Biochemist: The target is Cmr5, a type III-B CRISPR protein from Bacillota, possibly just one domain of it: MKITIEMSEVAYEIAKKVYSGKHTRTEGKIEINKITGMNEGSAQAFITIFLAMMNGEVYKRAFNNETNRLLFERIKRDFGNEYYIKALDAAQQHVYYYSTLDKGNLVGLQSIINEMRS

The starting nanobody is: QVQLVESGGGLVQAGGSLRLSCAASRRASDFNYMAWFRQAPGKEREFVAKILNYIDYTTYGDSVKGRFTISRDNAEYLVYLQMDSLKPEDTAVYYCAARSRPGVDNGPEAYDYWGQGTQVTVSS

The two are predicted to dock like this:
Amino acid sequence: MKITIEMSEVAYEIAKKVYSGKHTRTEGKIEINKITGMNEGSAQAFITIFLAMMNGEVYKRAFNNETNRLLFERIKRDFGNEYYIKALDAAQQHVYYYSTLDKGNLVGLQSIINEMRS
Amino acid sequence: QVQLVESGGGLVQAGGSLRLSCAASRRASDFNYMAWFRQAPGKEREFVAKILNYIDYTTYGDSVKGRFTISRDNAEYLVYLQMDSLKPEDTAVYYCAARSRPGVDNGPEAYDYWGQGTQVTVSS
Repeated sequence: MKITIEMSEVAYEIAKKVYSGKHTRTEGKIEINKITGMNEGSAQAFITIFLAMMNGEVYKRAFNNETNRLLFERIKRDFGNEYYIKALDAAQQHVYYYSTLDKGNLVGLQSIINEMRS
Repeated sequence: QVQLVESGGGLVQAGGSLRLSCAASRRASDFNYMAWFRQAPGKEREFVAKILNYIDYTTYGDSVKGRFTISRDNAEYLVYLQMDSLKPEDTAVYYCAARSRPGVDNGPEAYDYWGQGTQVTVSS
């Protein structure tokens, strides 16, 4: 199933409950799947990426550009500038990681990061 | 059995406001979404608004965005539609609906349970 922006919007709200400790990662994964229809692998990846962004840590799975924009915008809205910078740092580390894999470059994500840091 | 009952419809002048209510026989949080749809004479049923009853996430149809607000009560047996800045083109039968199936699409075929509707008429 193609991941739409609305599926990602709902997944973000559930991932926040995982971050706050109201849900385990497994509970969050199941709930994202139940509500949005996002497959469990993608739901698990979404939670992992969100948590990495919140900690400024590299992540190794990729989502589409619309979802990346959403995550940065929503993290800024809900957690403020400190976490927004951490999320952009995590994404920059992901771009670097991906470039080492001989699969090409994440030009779209890099462009989003550059735009949002300006 | 799931029962949805709409109320609050009526006649209102353009620019006015109305608040619709939907009483559910089960808690709103027992569904993935609750929604409002509307149908004007000769037209297809149109998505108006929905609320994800778990986390207060809301979505609106383009024609009502900024004018209508969906919400629910604390007990989760009532869902509301606050309709402000009403226009004659808002005239329709308004339906409350609920879905338990996964997905985010706004088509009426995605909704499992429906109320009987309440008439809203906006005069010029």

How does it sit?

Structural biologist: Mostly on helices. Numbering sequentially along each chain, CDR2 residues L52, Y54, I55 and Y57 cover a target surface including V10, E13, K17 and I35, while K50 forms a salt bridge with target E6. N32 in CDR1 and G103 in CDR3 hydrogen-bond to the target backbone at K34 and I35. Every structure and change in binding here is predicted, not measured.

Biochemist: What does the mutation G103W do?

Structural biologist: Predicted binding is much weaker. The glycine's backbone bonded to that of target I35, and with tryptophan the nanobody cannot be placed reliably. So close an approach may leave little room for a side chain.

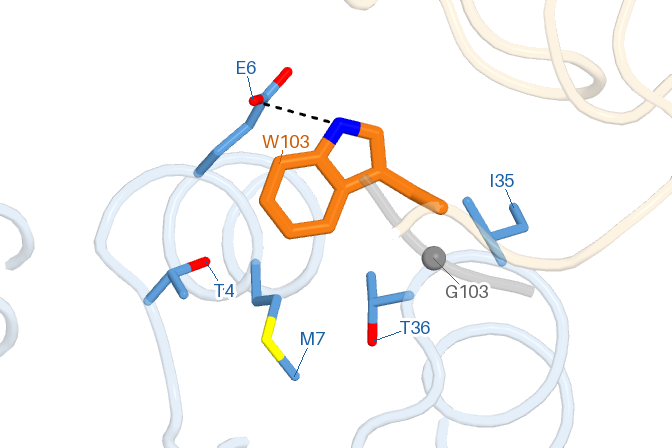
G103W near target I35 and T36, with the old side chain gray, the new one orange and target residues blue. Only one of the repeated predictions is pictured each time, with dashes for its possible hydrogen bonds; only those that persist from model to model count as bonds in the text.

Biochemist: And Y33I with V104W?

Structural biologist: That scores far below the start. Y33 only grazed the target, whereas V104 nestled against its E6, M7 and T36. Tryptophan may crowd that spot, but the variant's position is uncertain and either mutation could be responsible.

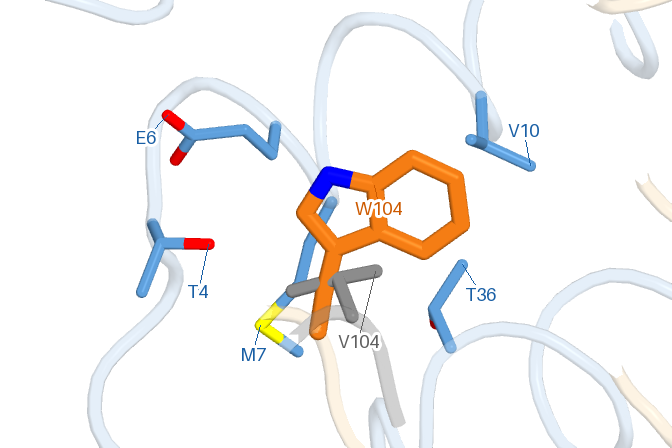
V104W near target E6, M7 and T36.

Biochemist: What about L52F, I55N and Y57N?

Structural biologist: The calculation strongly disfavors them and finds no dependable arrangement. L52 lay against target V10 and I35, I55 against E13 and K17, and Y57 against E6, E9 and V10. Two small polar side chains plausibly cover that surface poorly.

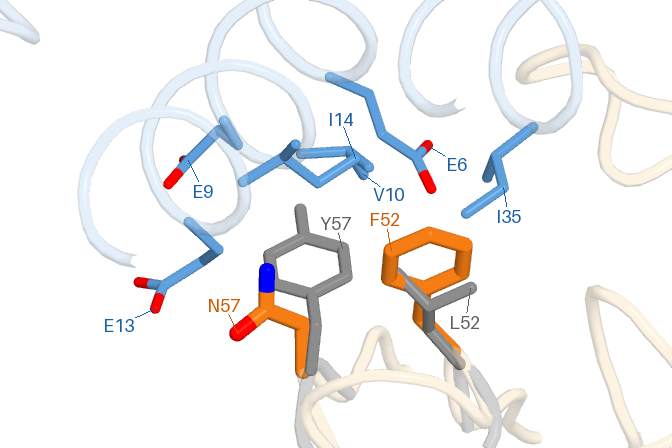
L52F and Y57N near target E9, V10 and I35, with the variant laid onto the earlier design's pose.

Biochemist: Y57P together with T59S?

Structural biologist: The modelled interaction gets much weaker, and the binding geometry is unresolved. T59 only brushed target E6, so I suspect position 57, where proline removes the aromatic ring and constrains the backbone.

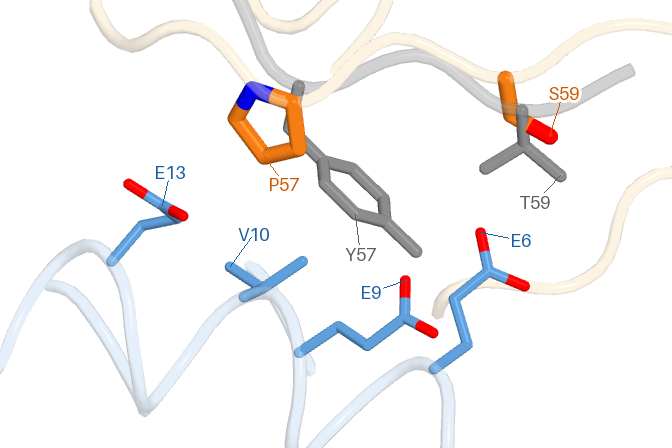
Y57P and T59S near target E6, E9 and V10.

Biochemist: How does Y57K do alone?

Structural biologist: It scores far below the start, again without a trustworthy placement. Lysine could in principle pair with target E6 or E9, but charge apparently cannot replace a ring resting across those residues and V10.

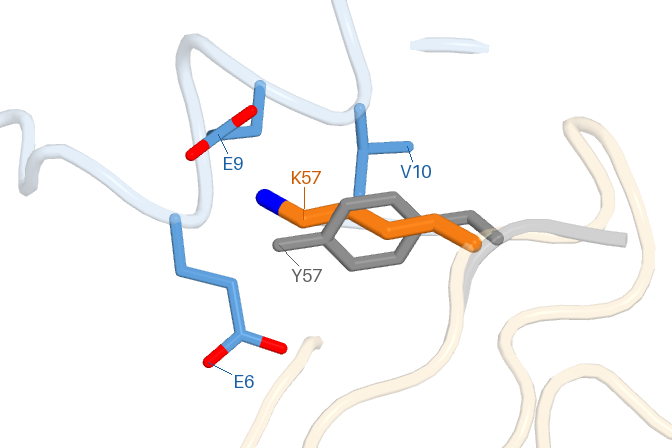
Y57K near target E6, E9 and V10, with the variant laid onto the earlier design's pose.

Biochemist: What happens with Y33W, L52A and Y54T?

Structural biologist: Predicted binding is much stronger, making this the running best. W33 presses against target V10 and I35, which tyrosine only grazed, and hydrogen-bonds to the I35 backbone. A52 gives up leucine's contacts with that same pair, perhaps making room for the larger ring. T54 trades tyrosine's contacts with target K17, H23 and E31 for a hydrogen bond to E31 and another from its backbone to K17. Binder N32 also gains contact with target K34, and I55 with I14. The three mutations share the credit.

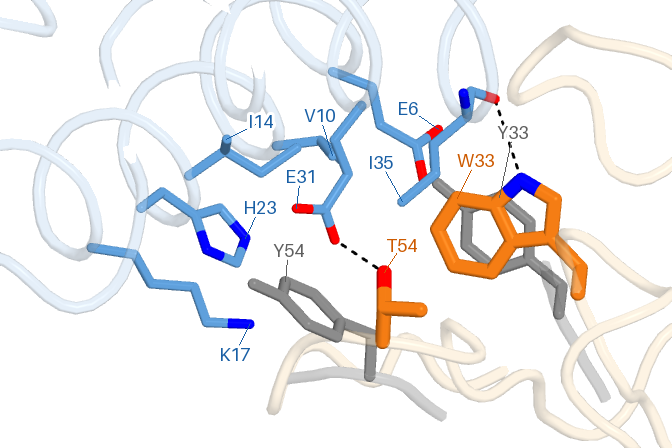
Y54T and Y33W near target V10, K17, E31 and I35.

Biochemist: And G103Y on that background?

Structural biologist: It is strongly disfavored by the calculation. The backbone bond to target I35 survives, so the contacts don't explain the drop. The loop may need glycine's small size or flexibility.

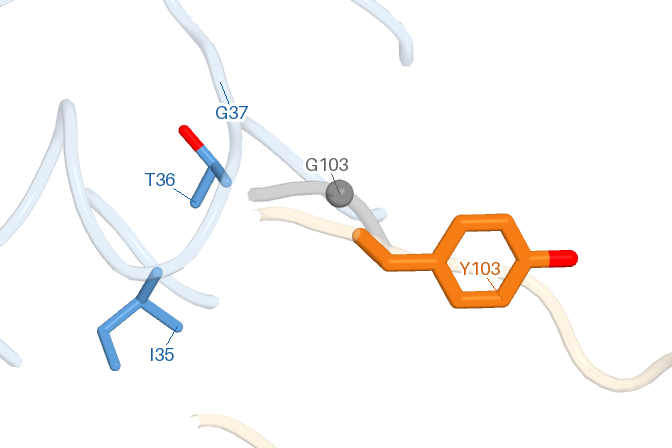
G103Y near target I35, T36 and G37.

Biochemist: What of Y57N, P102R and V104G?

Structural biologist: The modelled interaction gets far weaker, with no reliable docking. Y57 rested on target E9 and V10, P102 on K34, and V104 on E6, M7 and T36. Three packing side chains go at once, and arginine may also repel the target's lysine.

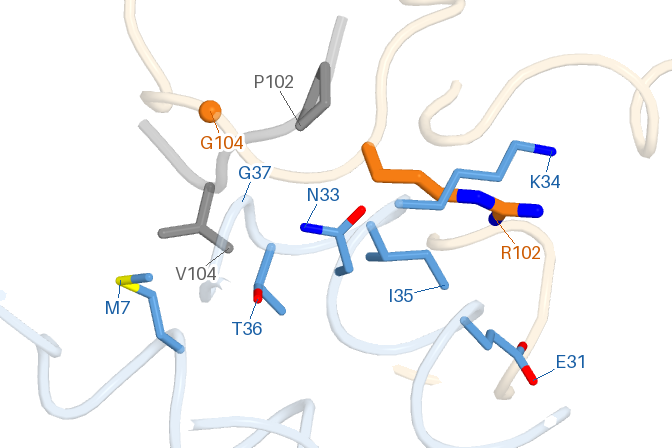
P102R and V104G near target M7, K34 and T36, with the variant laid onto the earlier design's pose.

Biochemist: How about N53S with I55V?

Structural biologist: The pair scores above the running best and is carried forward. S53 lightly touches target I35, where asparagine had no lasting contact. I55 lay against target I14 and K17, while V55 sits against E13 and I14. Smaller side chains may let the loop settle better, though their effects can't be separated.

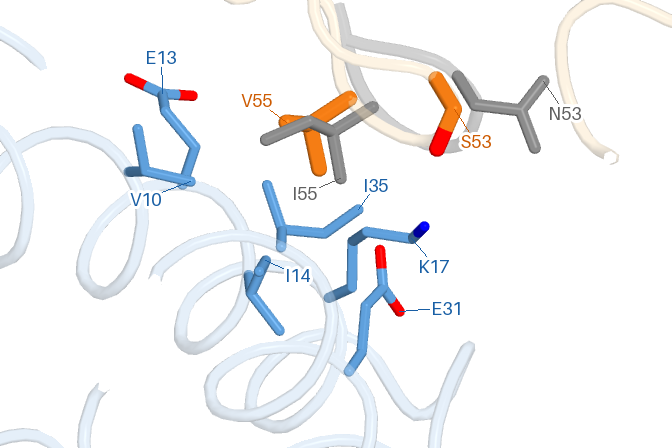
I55V and N53S near target E13, I14 and I35.

Biochemist: And A28L?

Structural biologist: Predicted binding is stronger, so leucine joins the running best. Neither residue makes sustained contact with the target, and the interface offers no explanation. An indirect effect on CDR1 is possible.

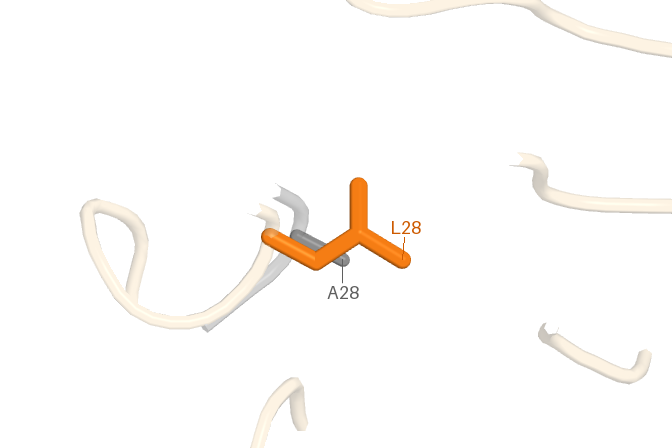
A28L, with no target residue close enough to be drawn.

Biochemist: What do V55N and P102A do?

Structural biologist: They score far below the running best and leave the placement in doubt. V55 lay against target E13 and I14, and P102 against K34. Asparagine is probably a poor partner for isoleucine, and alanine lacks proline's rigidity; either could matter.

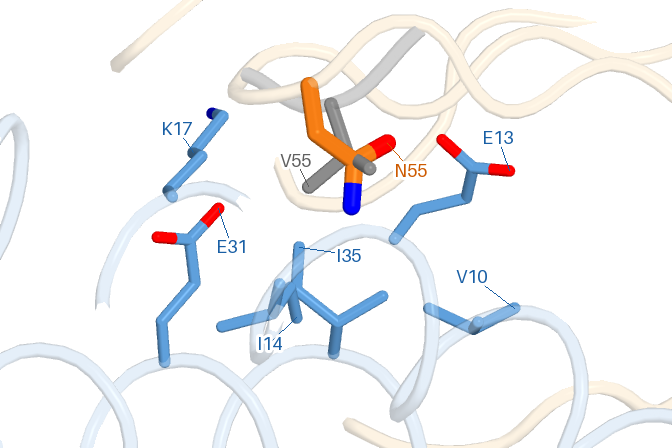
V55N near target E13 and I14.

Biochemist: Suppose we restore earlier residues with W33Y, T54Y and V55I?

Structural biologist: The calculation strongly disfavors that. Y33 still meets target I35 but loses tryptophan's backbone bond there and its contact with V10. Y54 keeps the bond to target K17, lies against E31, K34 and I35, and hydrogen-bonds to K34 instead of E31. I55 shifts from target I14 to V10 and K17, keeping E13, and binder Y57 loses a hydrogen bond to E6. The new contacts apparently don't repay the losses.

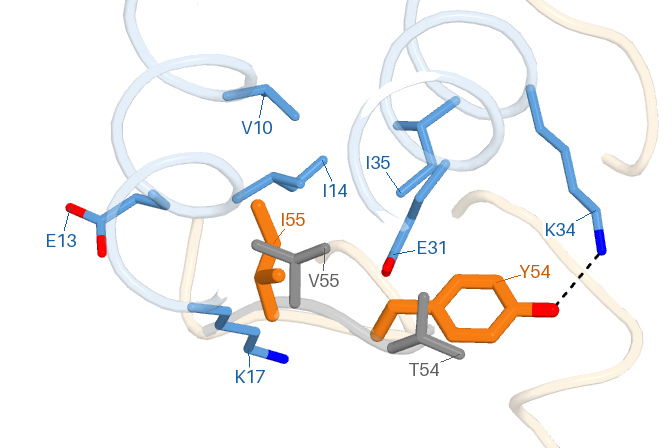
V55I and T54Y near target I14, K17, E31 and K34.

Biochemist: And W33Y with T59K?

Structural biologist: Predicted binding is much weaker. K59 replaces threonine's hydrogen bond to target E6 with a salt bridge, which looks chemically reasonable. But Y33 again loses target V10 and the I35 backbone bond. That is the likelier cause, although lysine's own effect is unknown.

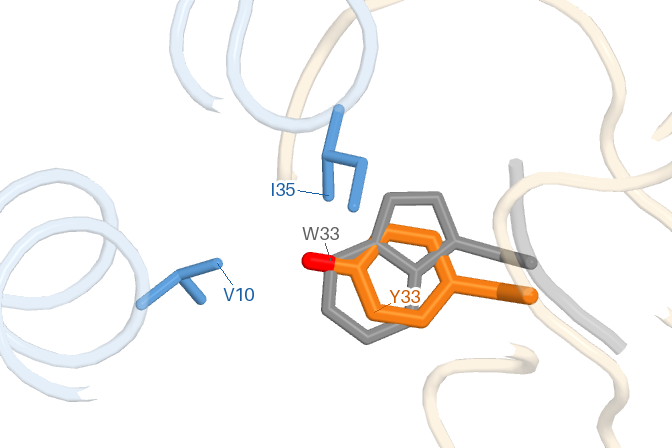
W33Y near target V10 and I35.

Biochemist: What about V55W and V104N?

Structural biologist: The modelled interaction gets far weaker, and no convincing complex emerges. Tryptophan may be too big for valine's place against target E13 and I14, while asparagine brings a polar group to the spot beside target M7.

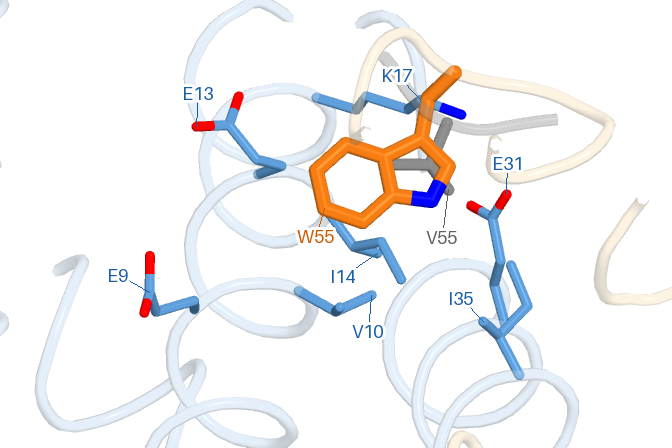
V55W near target E13 and I14, with the variant laid onto the earlier design's pose.

Biochemist: How do W33F, V55I and R99D fare?

Structural biologist: They score far below the running best. F33 keeps only its packing against target I35, without reaching V10, and it has no ring NH to donate a hydrogen bond. I55 trades target E13 for K17, and binder N32 stops resting against K34. Position 99 has no persistent target contact either way. Losing tryptophan is again a suspect, but not an isolated one.

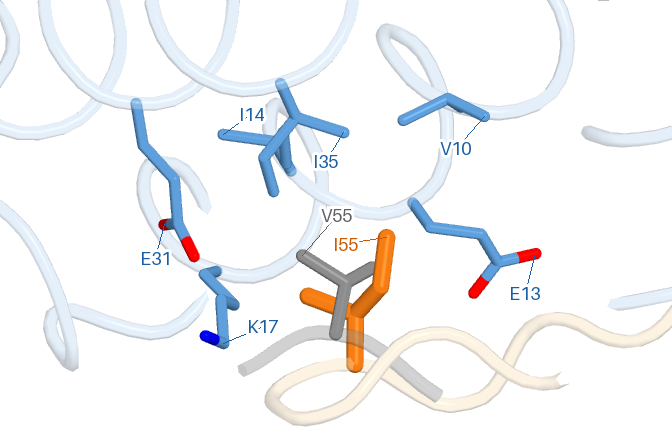
V55I near target E13, I14 and K17.

Biochemist: And S29R, F31D and G103D?

Structural biologist: The calculation strongly disfavors the combination. R29 only skims target K34, as serine did, and D31 loses phenylalanine's light touch there. D103 loses the backbone bond to target I35 and merely grazes I35, T36 and G37, which fits the apparent preference for glycine.

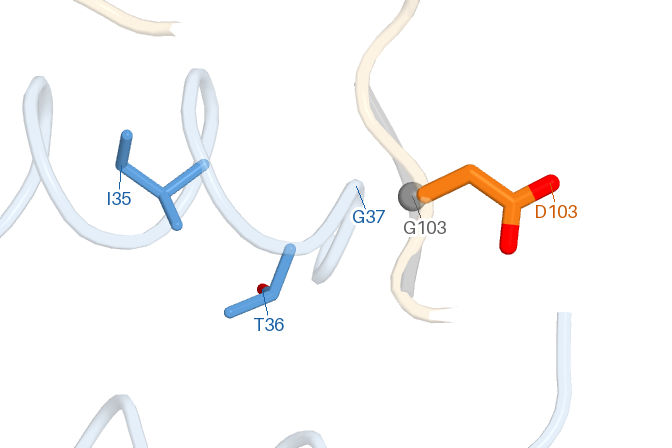
G103D near target I35, T36 and G37.

Biochemist: Which design is best overall?

Structural biologist: The one carrying A28L, Y33W, L52A, N53S, Y54T and I55V. It scores far above the start, and its interface is predicted with confidence.

Its sequence is: QVQLVESGGGLVQAGGSLRLSCAASRRLSDFNWMAWFRQAPGKEREFVAKIASTVDYTTYGDSVKGRFTISRDNAEYLVYLQMDSLKPEDTAVYYCAARSRPGVDNGPEAYDYWGQGTQVTVSS

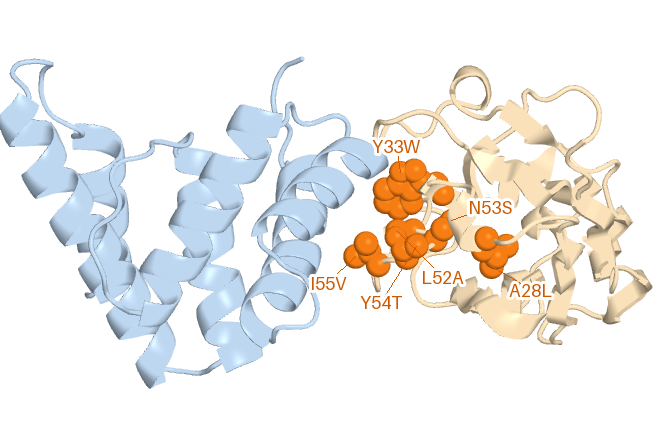
The final complex, with the target pale blue, the binder pale orange and side chains that differ from the start as orange spheres.

Biochemist: So what does this target want from a binder?

Structural biologist: The predictions favor nonpolar cover for its V10, I14 and I35, surrounded by hydrogen bonds. On the binder, that means tryptophan at 33, which both packs and bonds to the target backbone, a compact valine at 55 and tyrosine at 57. Small residues at 52 to 54 accompany these, with T54 bonding to target K17 and E31. Binder K50, Y57 and T59 engage target E6, and N32 holds K34. In CDR3, the predictions favor keeping P102, glycine at 103 against the target backbone, and V104 beside target M7. L28 is favored too, for unclear reasons.

The clearest things to avoid are bulk at 103 and swapping the ring at 57 for lysine, since single mutations show both. Smaller residues at 33, and asparagine or tryptophan at 55 or 104, also appear only in disfavored variants, though always alongside other mutations.